Reading a two-helix minibinder against a DUF222 protein

The surface this binder covers is a patchwork of helices and loops, with nonpolar and aromatic side chains set among serines, threonines and charged groups. It belongs to a DUF222 domain-containing protein from Humibacillus sp. DSM 29435.

Target sequence: MPTPTGGSTPEGYDSVALGVLDSIYSTGHKYTGVTNALDKYRAARRSEDAESGQDTASVLVAAVDRWGGIAALVERTNKWPTSSKAGVPKQAAAAFGTAKILTGHGLNTVAEVRAAFATAEQQDASPVKRLWLGLPGQGSGLTWTYFLMLCGVPGVKADRMVVRYVSRAVREAVDGKDARRLVSSVARPHSLELTPDELTSEITKGRLDGSISISDRRPGC

Starting binder, 67 residues: NELERLEAKMEYEFIRAYMLKQRIQSAKDPEERERLMKRYNEAMDRLWRYEEEFEEAKRRERRRRRQ

All structures and binding outcomes here are computed, with nothing measured. Each step alters the parent, meaning the best design so far, and substitutions are always in the binder.

Q: Would arginine in place of Lys21, on the first helix, change how the binder holds the target?

A: Essentially no, by prediction. Either side chain forms a salt bridge with the target's Asp22, rests against its Tyr31 and hydrogen-bonds to its Tyr146. The parent stays.

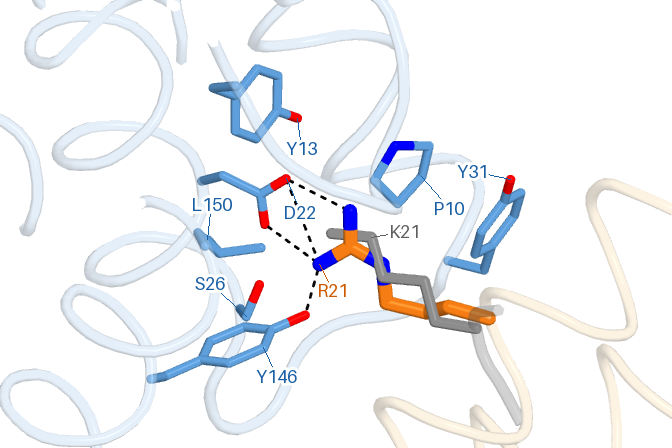
Arginine in place of Lys21 near the target's Asp22, Tyr31 and Tyr146, with the old side chain gray, the new one orange and target residues blue. In every panel, a dashed line is a polar contact in that particular model; the description keeps to bonds found in a majority of the models.

Q: Does glutamine in place of Arg23, on the first helix, gain or lose affinity?

A: Neither; predicted affinity holds, and the parent stays. The salt bridge to the target's Glu193 disappears with nothing replacing it, suggesting that this pairing contributes little.

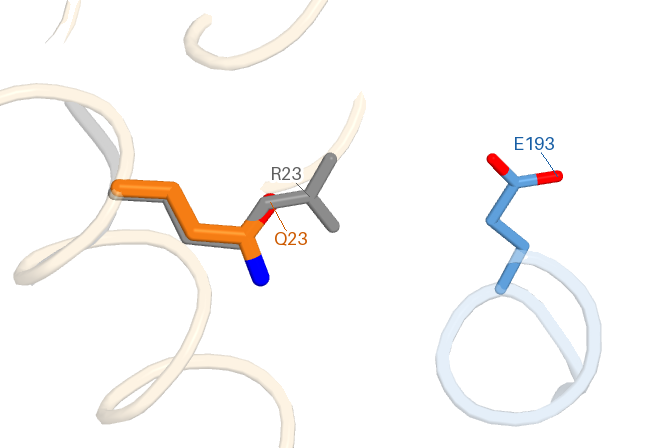
Glutamine in place of Arg23, with the target's Glu193.

Q: What affinity change is expected from aspartate in place of Met37, on the second helix?

A: A predicted decrease, so it is dropped. Methionine lies against the target's Tyr31, which aspartate hardly reaches, and the binder's Asn41 loses its hydrogen bond to that tyrosine's backbone. A short, charged group probably covers the ring poorly.

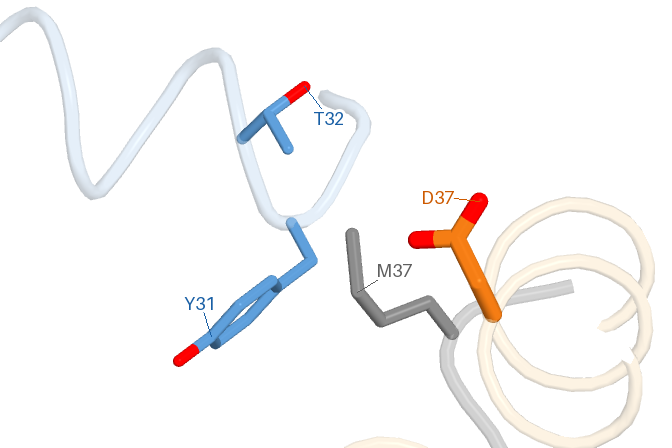
Aspartate in place of Met37, with the target's Tyr31 and Thr32.

Q: What is the verdict on histidine in place of Tyr40, on the second helix?

A: Unfavorable: predicted binding weakens, and the parent stays. Both rings touch the target's Tyr31, so the contacts do not explain the loss.

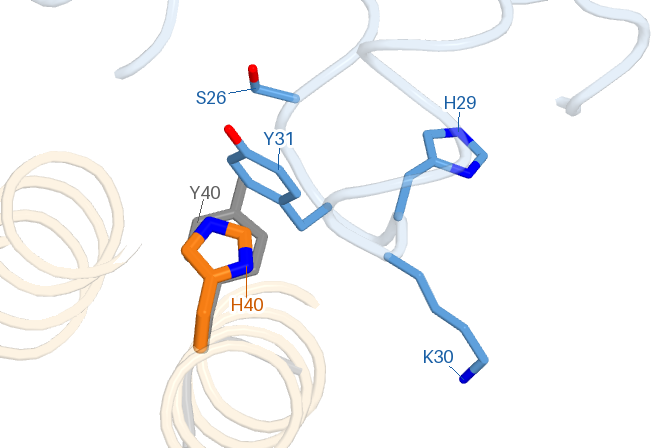
Histidine in place of Tyr40, with the target's Ser26, Lys30 and Tyr31.

Q: How would alanine in place of the binder's Ser26, on the first helix, change the interaction?

A: It likely wouldn't, in the model. Neither residue keeps a lasting contact with the target, and although the binder's Arg16 adds a backbone hydrogen bond to the target's Glu193, the parent stays.

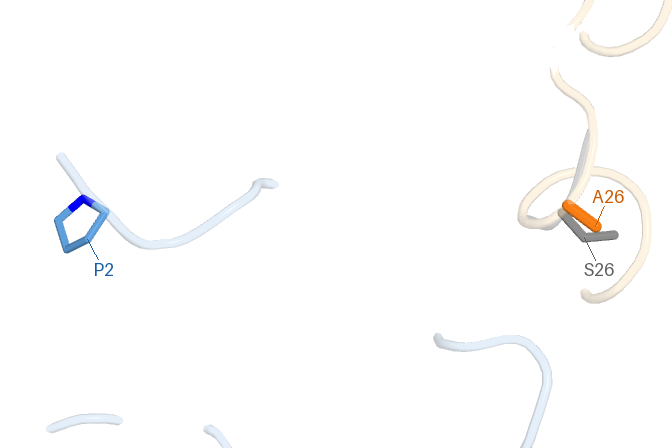
Alanine in place of the binder's Ser26, with the target's Pro2.

Q: What happens to recognition with glutamate in place of Tyr12 and tyrosine in place of Phe14, both on the first helix?

A: Predicted recognition suffers, and neither is kept. Tyr12 nestles among the target's Val162, Tyr165, Leu192, Thr195, Pro196 and Leu199 and hydrogen-bonds to nearby backbone. Glutamate keeps none of this, and the binder shifts. Position 14 still meets the target's Leu142 and Tyr146, so the vacated pocket is the likelier cause, though the pair is not separated.

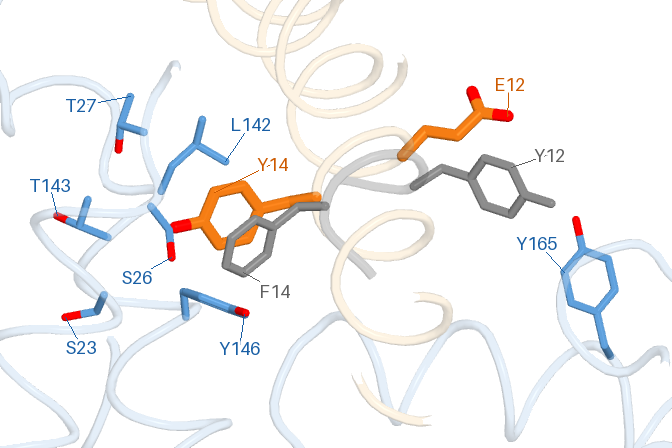
Glutamate in place of Tyr12 and tyrosine in place of Phe14, with the target's Leu142, Tyr146 and Tyr165.

Q: Would lysine in place of Ile24, on the first helix, and tyrosine in place of Lys28, in the loop, alter binding?

A: Yes, predicted binding is far weaker, and both are dropped. In the parent, Ile24 leans on the target's Tyr31, while Lys28 has no lasting partner. The variant cannot be placed reliably, so its contacts are unknown and neither substitution can be singled out.

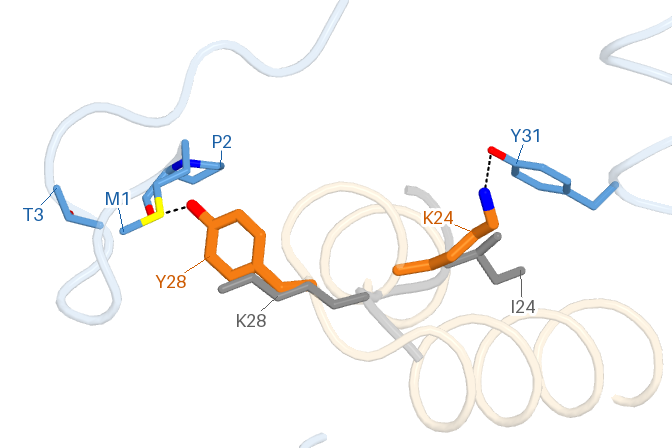
Lysine in place of Ile24 and tyrosine in place of Lys28, with the target's Met1, Pro2, Thr3 and Tyr31.

Q: Does tyrosine in place of Glu4, early in the first helix, gain or lose affinity?

A: Neither, as computed. Glutamate only grazes the target's Arg168, whereas tyrosine lies against it, but the added contact brings no evident benefit. The parent stays.

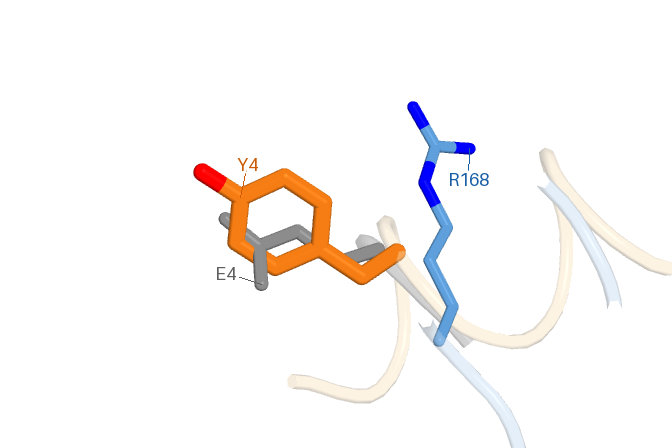
Tyrosine in place of Glu4, with the target's Arg168.

Q: What change is expected from lysine in place of Glu7, on the first helix, with tryptophan in place of Phe54, on the second?

A: An increase in predicted affinity, and both enter the parent. Glu7 scarcely reached the target's Ser140, and Phe54 had no regular partner. Now lysine hydrogen-bonds to that serine's backbone, and the larger ring covers the target's Gly139 and Ser140. Either or both may be responsible.

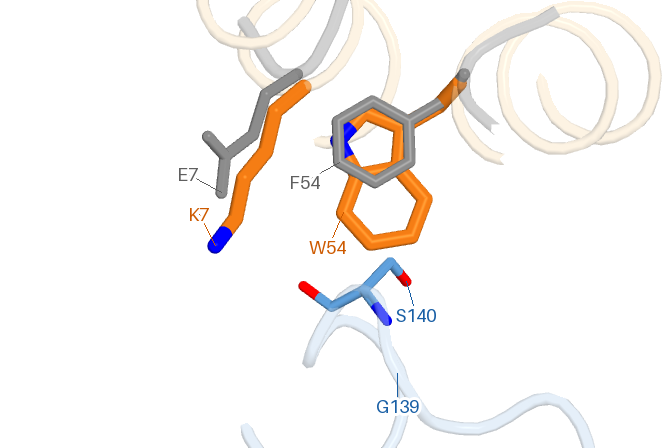
Tryptophan in place of Phe54 and lysine in place of Glu7, with the target's Gly139 and Ser140.

Q: What is the verdict on phenylalanine in place of Glu52, on the second helix?

A: Indifferent: no real predicted change, so the parent stays. A hydrogen bond to the target's Ser84 gives way to a glancing touch, suggesting that the bond is dispensable.

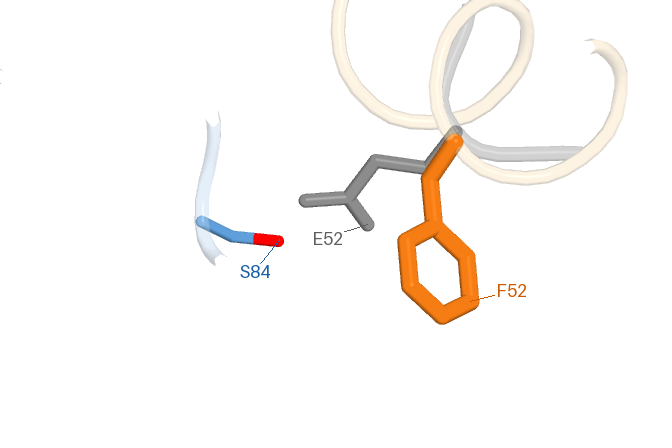
Phenylalanine in place of Glu52, with the target's Ser84.

Q: How would alanine in place of Met44, on the second helix, change the interaction?

A: It is predicted to strengthen it, and alanine is carried forward. Methionine presses on the target's Ser26, Thr27 and Gly28, while alanine just brushes its Gly28 and His29. The binder's Trp48 also gains a hydrogen bond to the target's Ser84. Removing bulk may let the helix settle more comfortably.

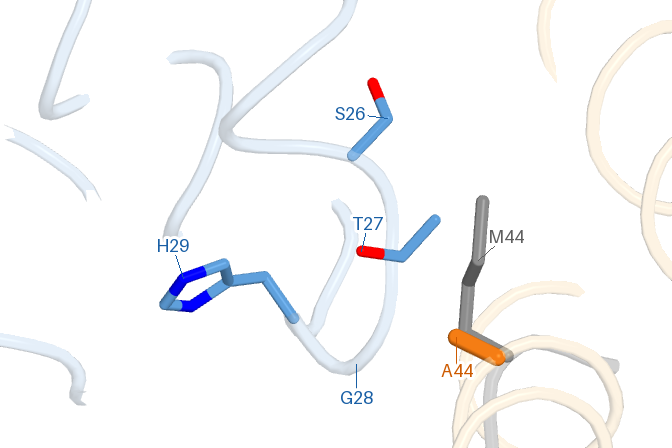
Alanine in place of Met44, with the target's Ser26, Thr27, Gly28 and His29.

Q: What happens to recognition with leucine in place of Arg16, on the first helix, and tyrosine in place of Met37?

A: Modelled recognition looks essentially the same, and the parent stays. Leucine gives up arginine's hydrogen bonds to the target backbone from Leu192 to Leu194, and the binder shifts. Tyrosine keeps contact with the target's Tyr31 and adds its Thr32. A gain could be masking a loss, or both could be minor.

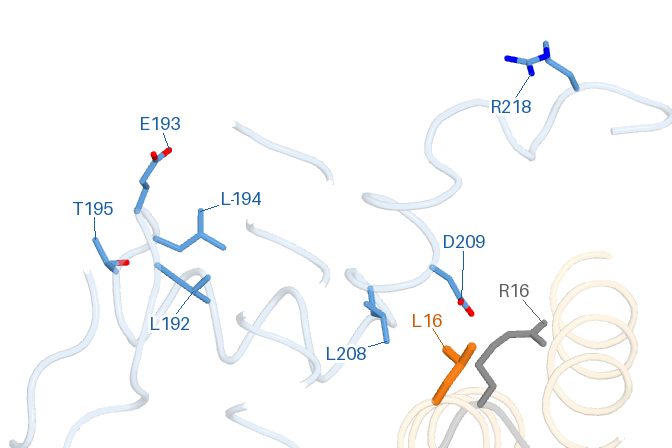
Leucine in place of Arg16, with the target's Leu192, Glu193, Leu194 and Thr195.

Q: Would asparagine in place of Arg59, late in the second helix, alter binding?

A: Essentially no, by prediction, and it is not kept. Arginine sits near the target's like-charged Lys85, and asparagine makes no lasting contact. Any repulsion relieved seems small.

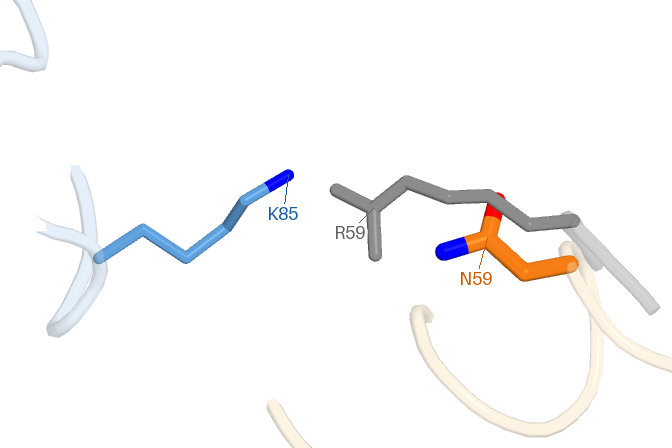
Asparagine in place of Arg59, with the target's Lys85.

Q: Does methionine in place of Ile15, on the first helix, with leucine in place of Tyr40, gain or lose affinity?

A: It loses predicted affinity, so both are dropped. Methionine extends isoleucine's contact with the target's Met161 to Val162 and Tyr165, while leucine keeps the target's Tyr31 but loses its Lys30. The binder shifts, and its Lys9 loses a salt bridge to the target's Asp197. The earlier histidine result makes position 40 a suspect, without clearing position 15.

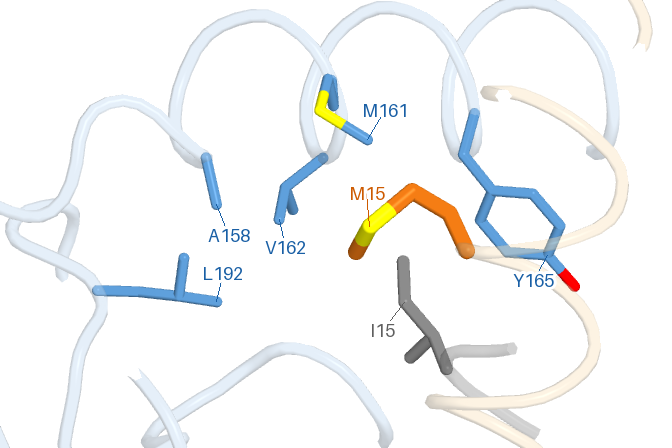
Methionine in place of Ile15, with the target's Met161, Val162 and Tyr165.

Q: What change is expected from glutamine in place of Ile24?

A: A large predicted decrease; the parent stays. Glutamine hardly meets the target's Tyr31, and the binder's Lys21 loses its bonds to the target's Asp22 and Tyr146. Together with the earlier lysine variant, this suggests that position 24 needs a nonpolar side chain.

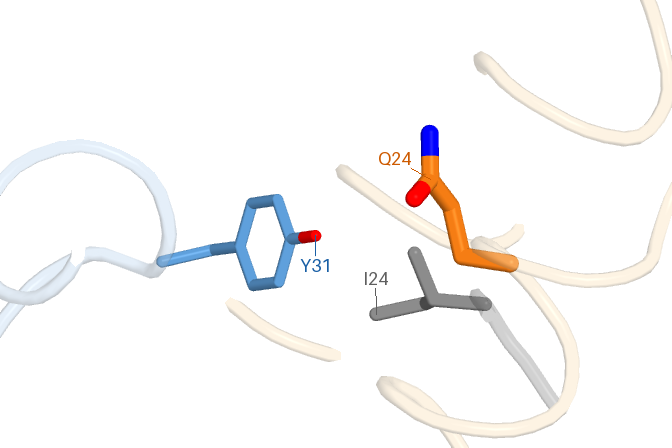
Glutamine in place of Ile24, with the target's Tyr31.

Q: What is the verdict on valine in place of Phe14?

A: Favorable: stronger predicted binding, and valine joins the parent. It retains the target's Leu142 and Tyr146 while giving up its Met149 and Met161. The binder's Met10 now reaches that leucine, and its Tyr18 hydrogen-bonds to the backbone of the target's Met149. Perhaps the ring was crowding this patch.

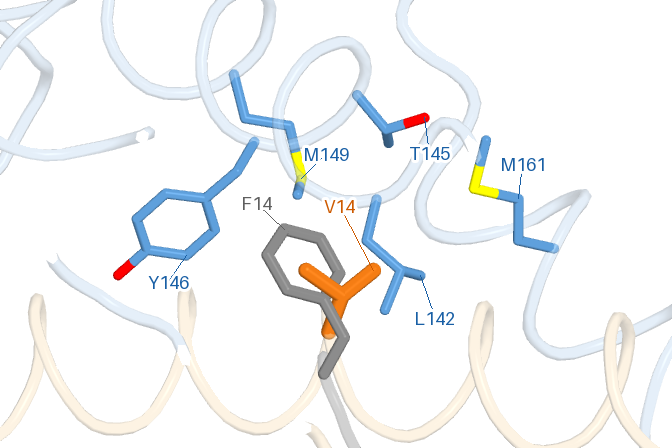
Valine in place of Phe14, with the target's Leu142, Tyr146, Met149 and Met161.

Q: How would arginine in place of Lys21, together with histidine in place of Tyr40, change the interaction?

A: It is predicted to weaken it, and neither is kept. Arginine retains the salt bridge to the target's Asp22 and adds hydrogen bonds to its Ser26 and Tyr146. Histidine still touches the target's Tyr31 but lacks the hydrogen bond that tyrosine makes to the target's Ser26 in this parent. The earlier single substitutions point to histidine as the likelier cause.

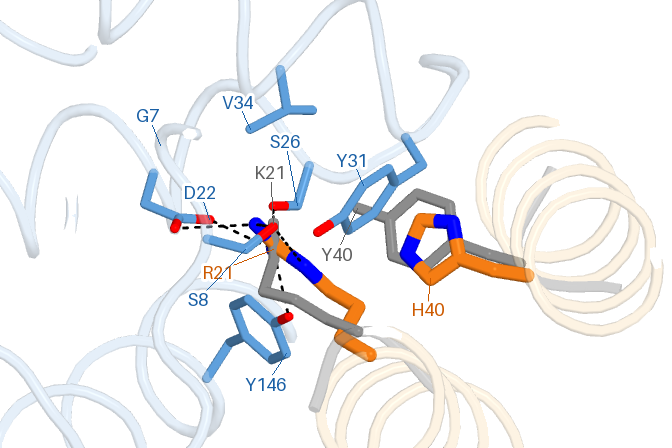
Arginine in place of Lys21 and histidine in place of Tyr40, with the target's Asp22, Ser26, Tyr31 and Tyr146.

The best design overall carries Lys7, Val14, Ala44 and Trp54. It is predicted to bind far better than the starting binder, with a confidently modelled interface.

Final sequence: NELERLKAKMEYEVIRAYMLKQRIQSAKDPEERERLMKRYNEAADRLWRYEEEWEEAKRRERRRRRQ

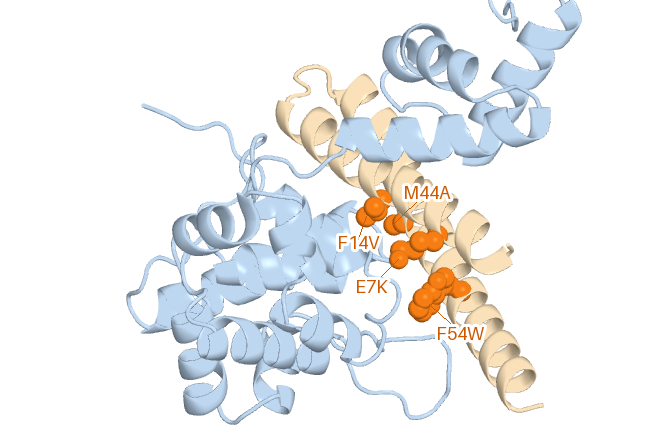
The final complex, with the target pale blue, the binder pale orange and side chains that differ from the start as orange spheres.

What does this target want from a binder? The predictions favor surrounding its Tyr31 with nonpolar Ile24, aromatic Tyr40 and a sizeable uncharged residue at binder position 37. They favor keeping Tyr12 in the pocket by the target's Tyr165 and Leu192, and adding Lys7 and Trp54 together at its Ser140 loop, though both points rest on paired substitutions. Smaller nonpolar side chains do better at binder positions 14 and 44, facing the target's Leu142 and Gly28 respectively.

Binder positions 4, 23, 26, 52 and 59 tolerate the substitutions tried, and position 21 accepts either lysine or arginine. The predictions argue against a polar residue at 24, aspartate at 37, histidine at 40 and, less certainly, glutamate at 12.